# An antibody Fv interface on steroid delta-isomerase

The surface that this antibody Fv covers on a Burkholderiaceae steroid delta-isomerase comprises a charged turn between two strands, an adjoining patch of aromatic residues and prolines, one face of a helix and the C-terminal strand. All structures and binding outcomes here are computed, and none has been tested by experiment.

Target sequence: MPQGPDSAAMKATLLAYVERFNAGDAEGVAALYADDATVEDPVGTQPIVGKPAILAFYQHATALGARLEVVAPPRGSHGNAAALTFAVHARLEGRPARIDVTDIMTFGDDGKIRSMRAHWGPDDVHFV

Starting Fv: VH: QVQLVQSGAEVKKPGASVKVSCKAFGYTFTDDIIHWVRQAPGQGLEWVGWIDPEDGETRYAQKFQGRVTMTRDTSISTAYMELSRLRSDDTAVYYCARSDVEDDELSQSWGQGTMVTVSS VL: DIQMTQSPSSVSASVGDRVTIACQASQYIYFFLNWYQQRPGKAPQLLIYKADSLASGVPSRFSGSGSGTDFTLTINSLQPEDFATYYCQQSYFDTSTFGGGTKLEIK

Backbone model:
Amino acid sequence: MPQGPDSAAMKATLLAYVERFNAGDAEGVAALYADDATVEDPVGTQPIVGKPAILAFYQHATALGARLEVVAPPRGSHGNAAALTFAVHARLEGRPARIDVTDIMTFGDDGKIRSMRAHWGPDDVHFV
Amino acid sequence: QVQLVQSGAEVKKPGASVKVSCKAFGYTFTDDIIHWVRQAPGQGLEWVGWIDPEDGETRYAQKFQGRVTMTRDTSISTAYMELSRLRSDDTAVYYCARSDVEDDELSQSWGQGTMVTVSS
Amino acid sequence: DIQMTQSPSSVSASVGDRVTIACQASQYIYFFLNWYQQRPGKAPQLLIYKADSLASGVPSRFSGSGSGTDFTLTINSLQPEDFATYYCQQSYFDTSTFGGGTKLEIK
């Protein structure tokens, strides 16, 4: 009686997220999300709701020239959630920087991302 | 100690160009971004742009795109800002500044400022 | 460029008062917001970086808060040396923008 994607399918979506982001494919990233999905980035801030707003968020983020580096294998679960741990390489305040992030994503029965919660705080921002 | 020393005051006519220098002391010049910020008399701060002295990469505020050029000479630890096609509303004090990060603690050094007066 | 709207443009207060100054970004900038103090005739000085981190040597009566688009600088128990102009600055992306400033005057 499987409901929603299995653990391996969720991991594949997390890796597709990284690949599409690094290719500058903001539309491809947004396509991984459900129409009514939410993005909370970082956790503790106002969520971005709905695919049009999520697309705009990723259009901005990919235009920055940021690059994501997976630093640990994705983790699945016995439920509808999976985790991705990665570094963001970008310029912040004009300076080369790295942000250490863990995304927790939940998935619907259609295999689309329903929510993304990015875990990083001010102390996870490092200038290089 | 860390110090940024800027070139002296300039008086220019409209249509001319000005090149302000900022010489760095007391740290490795290529380690930190140099920002340029201006302030017209009695007005607020306005960010002009930055240069990365390591590779010469620059970013400029949209308002100055096409009129400002930032360069550096790493052999003398000096950054430059050149503003062309001057007009009277470019009259301002121009500051260079750099940020230092040590043990995740941010500090800044500011030059003394260079007054540029644009008048006929 | 990201626009920074600062309010109020001026405020009158007495020594010992608590003052708050607001700053709003035109787009999401996470925590990447700095606050500066500028005394007349001096270069600006960094007070707060990353929205709520005090710069070295800054008294604890200064505090910052906020994230996303809405930020606040709070000065508790004003001292005579705090009468100055205060600026916010977004530092999120590879460009930067200052707010219009808030002049804090003695009442």

Binder residues are marked HC (heavy chain) or LC (light chain) and numbered sequentially along each chain. Unmarked residues belong to the target. Each variant is made from the parent, the best design so far.

## The R91–R95 turn and the W120 patch

The affinity of the HC I33F, LC D94S variant is estimated to be far lower than the parent's. In the parent, HC I33 lies against G94 and R95, and LC D94 against R91. The variant cannot be placed reliably, so crowding of the turn by phenylalanine is only a possibility.

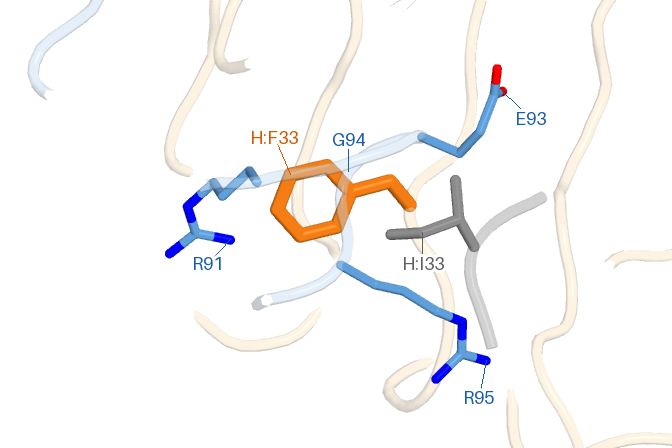
HC I33F is shown near R91, E93, G94 and R95, with the old side chain gray, the new one orange and target residues blue. Each close-up shows one of several predicted models, with close polar atoms joined by dashes; the text follows the consensus of the predictions, so the two can differ.

Given HC W50S and LC Y30V, binding is expected to diminish. HC W50 normally covers R91 and G94, while LC Y30 meets D41, P42, F57 and W120. No dependable complex emerges, plausibly because two broad rings give way to small side chains.

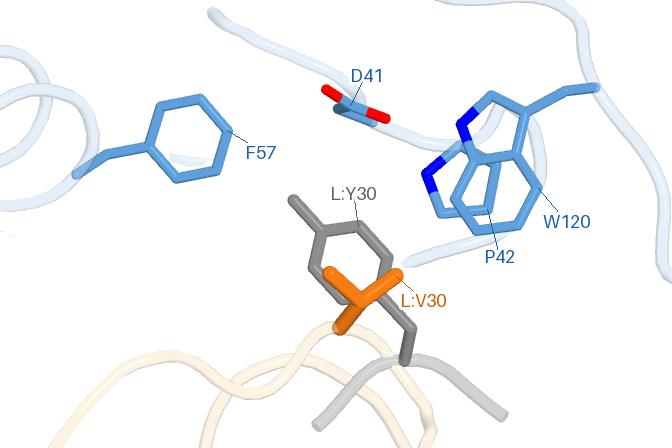
LC Y30V is shown with D41, P42, F57 and W120.

With LC Y30F, LC F31P and LC D94S, predicted binding stays about level, and the parent is kept. LC F30 shifts to P122, LC P31 retains W120 and P122, and LC S94 only grazes R91 and L64. LC Y28 loses its hydrogen bonds to D41 and T45, perhaps offset by a new one from HC H35 to the E93 backbone.

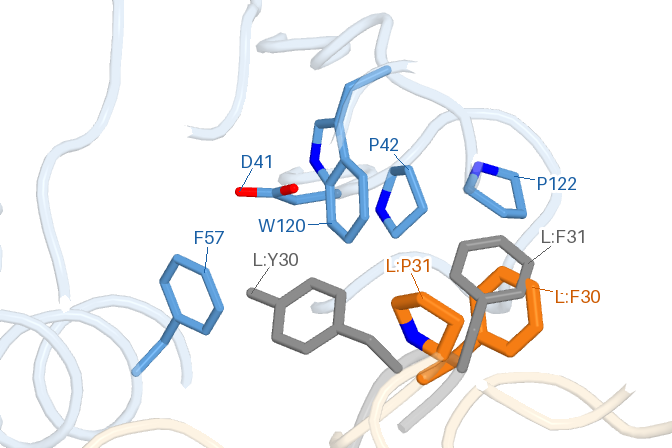
LC Y30F and LC F31P are shown with D41, P42, F57, W120 and P122.

The predicted effect of HC D52Y, HC E57D, LC Y30R and LC F93I on affinity is strongly detrimental. Both HC acids form salt bridges with R91 in the parent, and LC F93 rests on L64. The variant's geometry is uncertain, but it removes one acid, shortens the other and puts a charge where a ring faced F57 and W120.

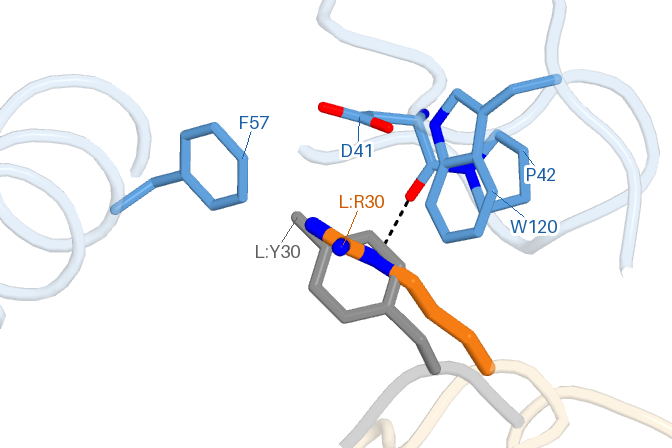
LC Y30R is shown with D41, P42, F57 and W120.

The HC W50E, LC S91Q variant has a lower estimated affinity than the parent. It gives up the indole over R91 and G94 and enlarges a serine that hydrogen-bonds to E93. Either could matter, and no reliable structure distinguishes them.

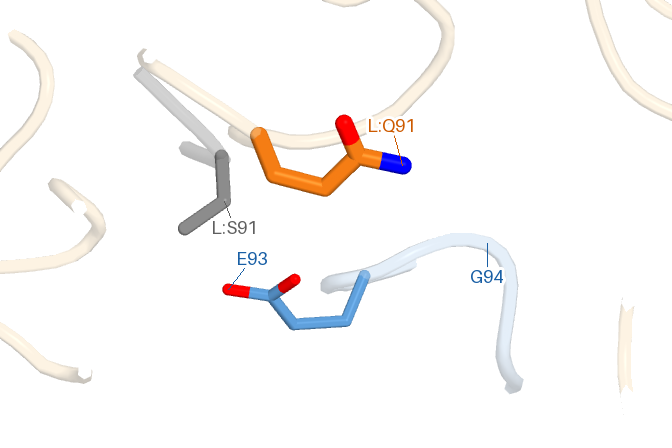
LC S91Q is shown with E93 and G94.

## Light-chain aromatic contacts

Given LC Y30F and LC F93G, binding is expected to improve, and this variant becomes the parent. LC F30 keeps D41, F57 and W120 without the hydroxyl. LC G93 trades packing against L64 for a backbone hydrogen bond with R91, and HC H35 gains one to the E93 backbone. Glycine's flexibility may let the loop settle against the turn, although its contribution is not isolated.

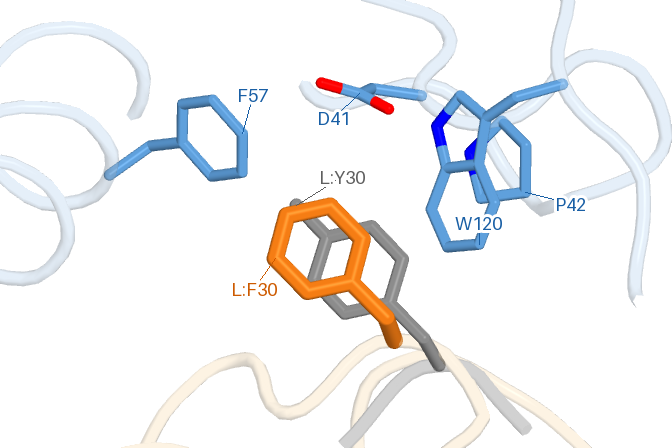
LC Y30F is shown with D41, P42, F57 and W120.

With HC D104M, HC Q108H and LC F32M, binding is predicted to decrease. HC M104 gains packing against V125, and HC H108 remains marginal to E93. However, LC F32 spans L92, I99, W120 and V125, whereas methionine holds only L92, and LC F30 also loses W120. These losses probably outweigh the gain.

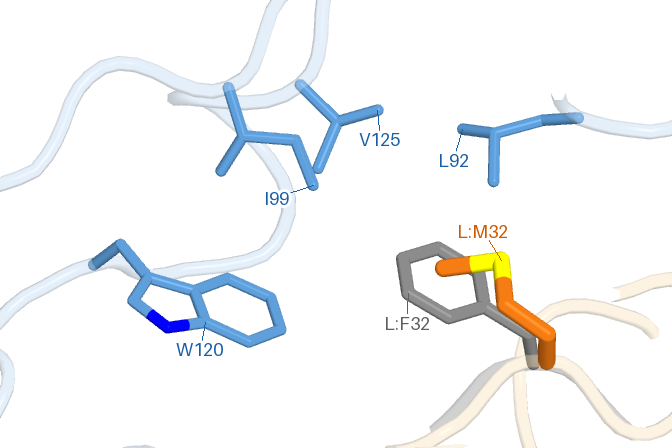
LC F32M is shown with target L92, I99, W120 and V125.

## E93 and the C-terminal strand

The modelled effect of HC I33L, HC L106R, LC S91A and LC S96T on affinity is beneficial, and all four are carried forward. HC R106 forms a salt bridge with E93, which leucine scarcely reached. This may compensate for the hydrogen bonds that E93 loses from the LC S91 hydroxyl, LC N34 and HC H35. HC L33 preserves packing against G94 and R95, while LC T96 makes no lasting contact.

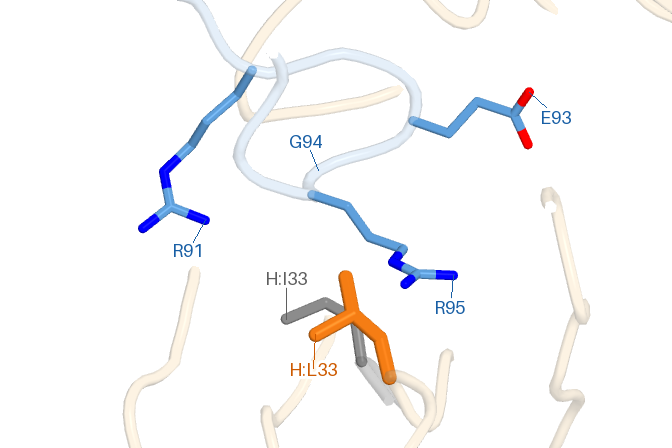
HC I33L is shown with R91, E93, G94 and R95.

The affinity of the HC R106Y, LC K50F, LC G93P variant is estimated to fall below the parent's. LC F50 adds packing against V125 and F127, and LC P93 against L64. But tyrosine cannot keep the E93 salt bridge, and HC V101 leaves R95, suggesting that the new nonpolar contacts are a poor exchange.

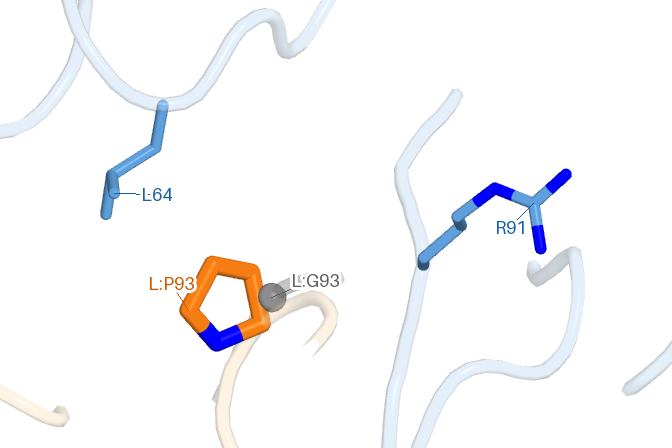
LC G93P is shown with L64 and R91.

Given HC S99I, HC Q108E and LC S53I, stronger binding is expected, making this variant the parent. HC I99 hydrogen-bonds to R95 through its backbone, while HC E108 has no stable contact and LC I53 merely brushes P122. The benefit may be indirect: HC D104 gains hydrogen bonds to H126 and F127, and LC K50 to P122, although two backbone bonds to the turn disappear.

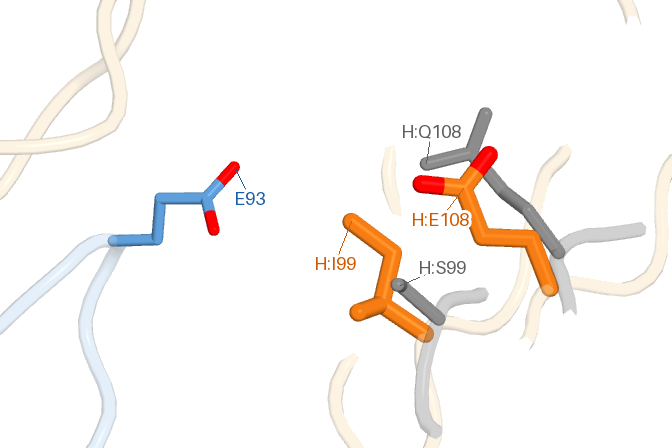
HC S99I and HC Q108E are shown with E93.

## Contacts around G94 and L64

With HC W50T, HC V101E, LC F32L and LC Y92N, predicted binding drops sharply. The parent's residues cover G94, F127, the W120 patch and L64, respectively. Each replacement is smaller or more polar, so lost hydrophobic packing is a likely cause, though no trustworthy pose confirms it.

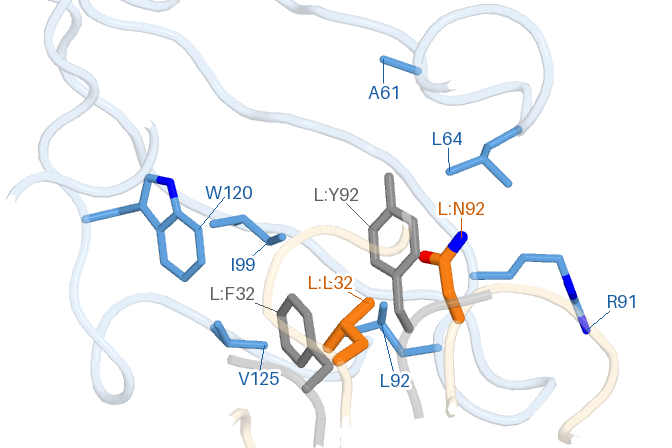
LC F32L and LC Y92N are shown with target L64, L92, I99, W120 and V125.

The computed effect of HC I99T and HC R106K on affinity is detrimental. The backbone bond to R95 and the salt bridge to E93 both survive. However, HC E108 now approaches the like-charged E93, and HC D104 loses its bonds to H126 and F127, which may explain the decline.

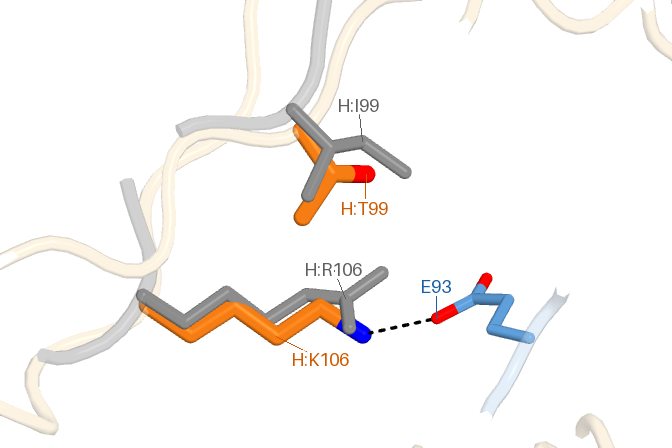
HC R106K and HC I99T are shown with E93.

The HC R106K, LC F31P, LC G93F variant is estimated to bind far more weakly than the parent. There, HC R106 pairs with E93, LC G93 bonds to its backbone, and LC F31 covers P42, W120, P122 and V125. The variant has no well-defined placement. Both LC replacements were present in the earlier level variant, so their cost may depend on context.

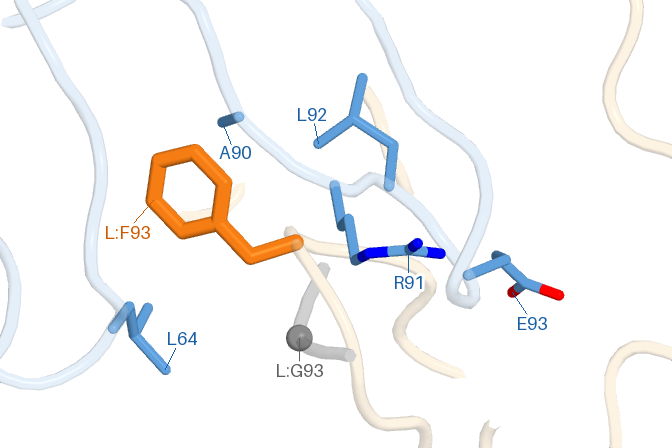
LC G93F is shown with L64, R91, L92 and E93.

Given HC W50H and LC Y92H, binding is expected to be greatly diminished. HC H50 still meets G94, but LC H92 only skims L64, and the salt bridge from HC E57 to R91 is lost. Despite added backbone bonds to the turn, the smaller, more polar rings appear to be poor substitutes as a pair.

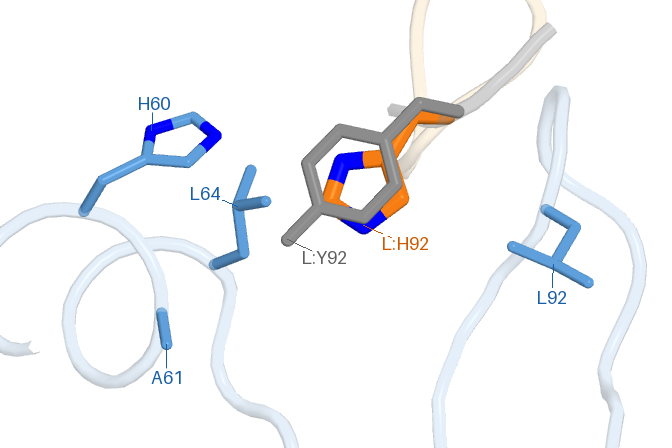
LC Y92H is shown with H60, A61, L64 and L92.

With HC D32P, LC G93R and LC D94N, binding is predicted to decrease steeply. LC R93 keeps the backbone bond to E93 and reaches L64, and LC N94 still contacts R91 and G94. Two salt bridges vanish, from HC D32 to R95 and from LC D94 to R91, pointing to lost charge complementarity.

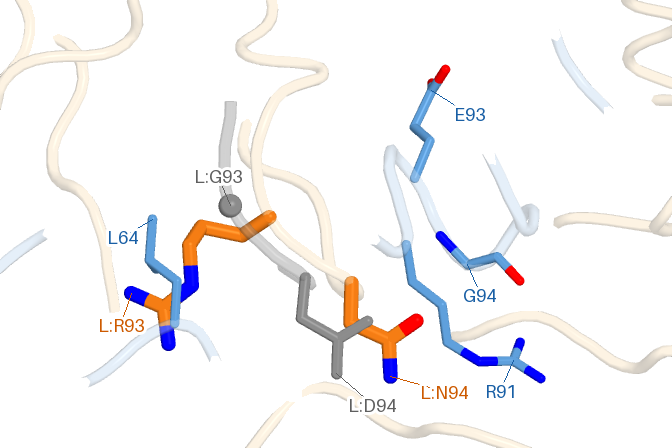
LC G93R and LC D94N are shown with L64, R91, E93 and G94.

## The whole interface

The best design carries HC I33L, HC S99I, HC L106R and HC Q108E with LC Y30F, LC S53I, LC S91A, LC F93G and LC S96T. Its interface is modelled with confidence, and its predicted binding is far better than that of the starting Fv.

Final Fv: VH: QVQLVQSGAEVKKPGASVKVSCKAFGYTFTDDLIHWVRQAPGQGLEWVGWIDPEDGETRYAQKFQGRVTMTRDTSISTAYMELSRLRSDDTAVYYCARIDVEDDERSESWGQGTMVTVSS VL: DIQMTQSPSSVSASVGDRVTIACQASQYIFFFLNWYQQRPGKAPQLLIYKADILASGVPSRFSGSGSGTDFTLTINSLQPEDFATYYCQQAYGDTTTFGGGTKLEIK

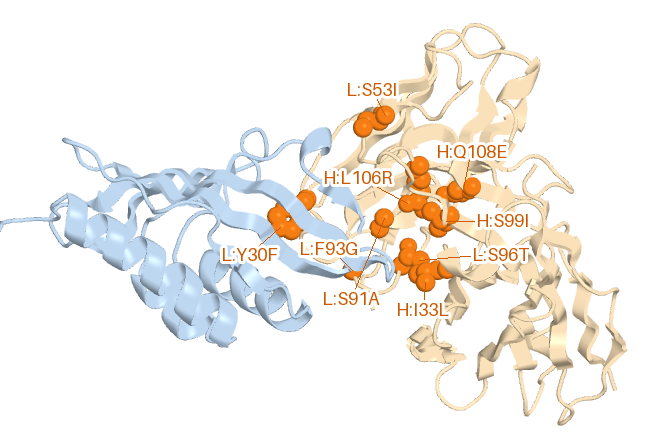
The final complex is shown with the target pale blue, the binder pale orange and mutated side chains as orange spheres.

Because mutations come in groups, preferences at single positions are inferred. At the turn, the predictions favor matched charges: acids at HC 57 and LC 94 for R91, an acid at HC 32 for R95, and arginine at HC 106 for E93. Beside these, they favor an aliphatic residue at HC 33, tryptophan at HC 50, isoleucine at HC 99 and small residues at LC 91 and LC 93.

Elsewhere, they favor phenylalanines at LC 30–32 over the W120 patch, tyrosine at LC 92 against L64 and a hydrogen-bonding aspartate at HC 104 beside H126. They disfavor combinations that shrink the rings at HC 50, LC 32 or LC 92, neutralize the paired charges or put charge into the nonpolar contacts.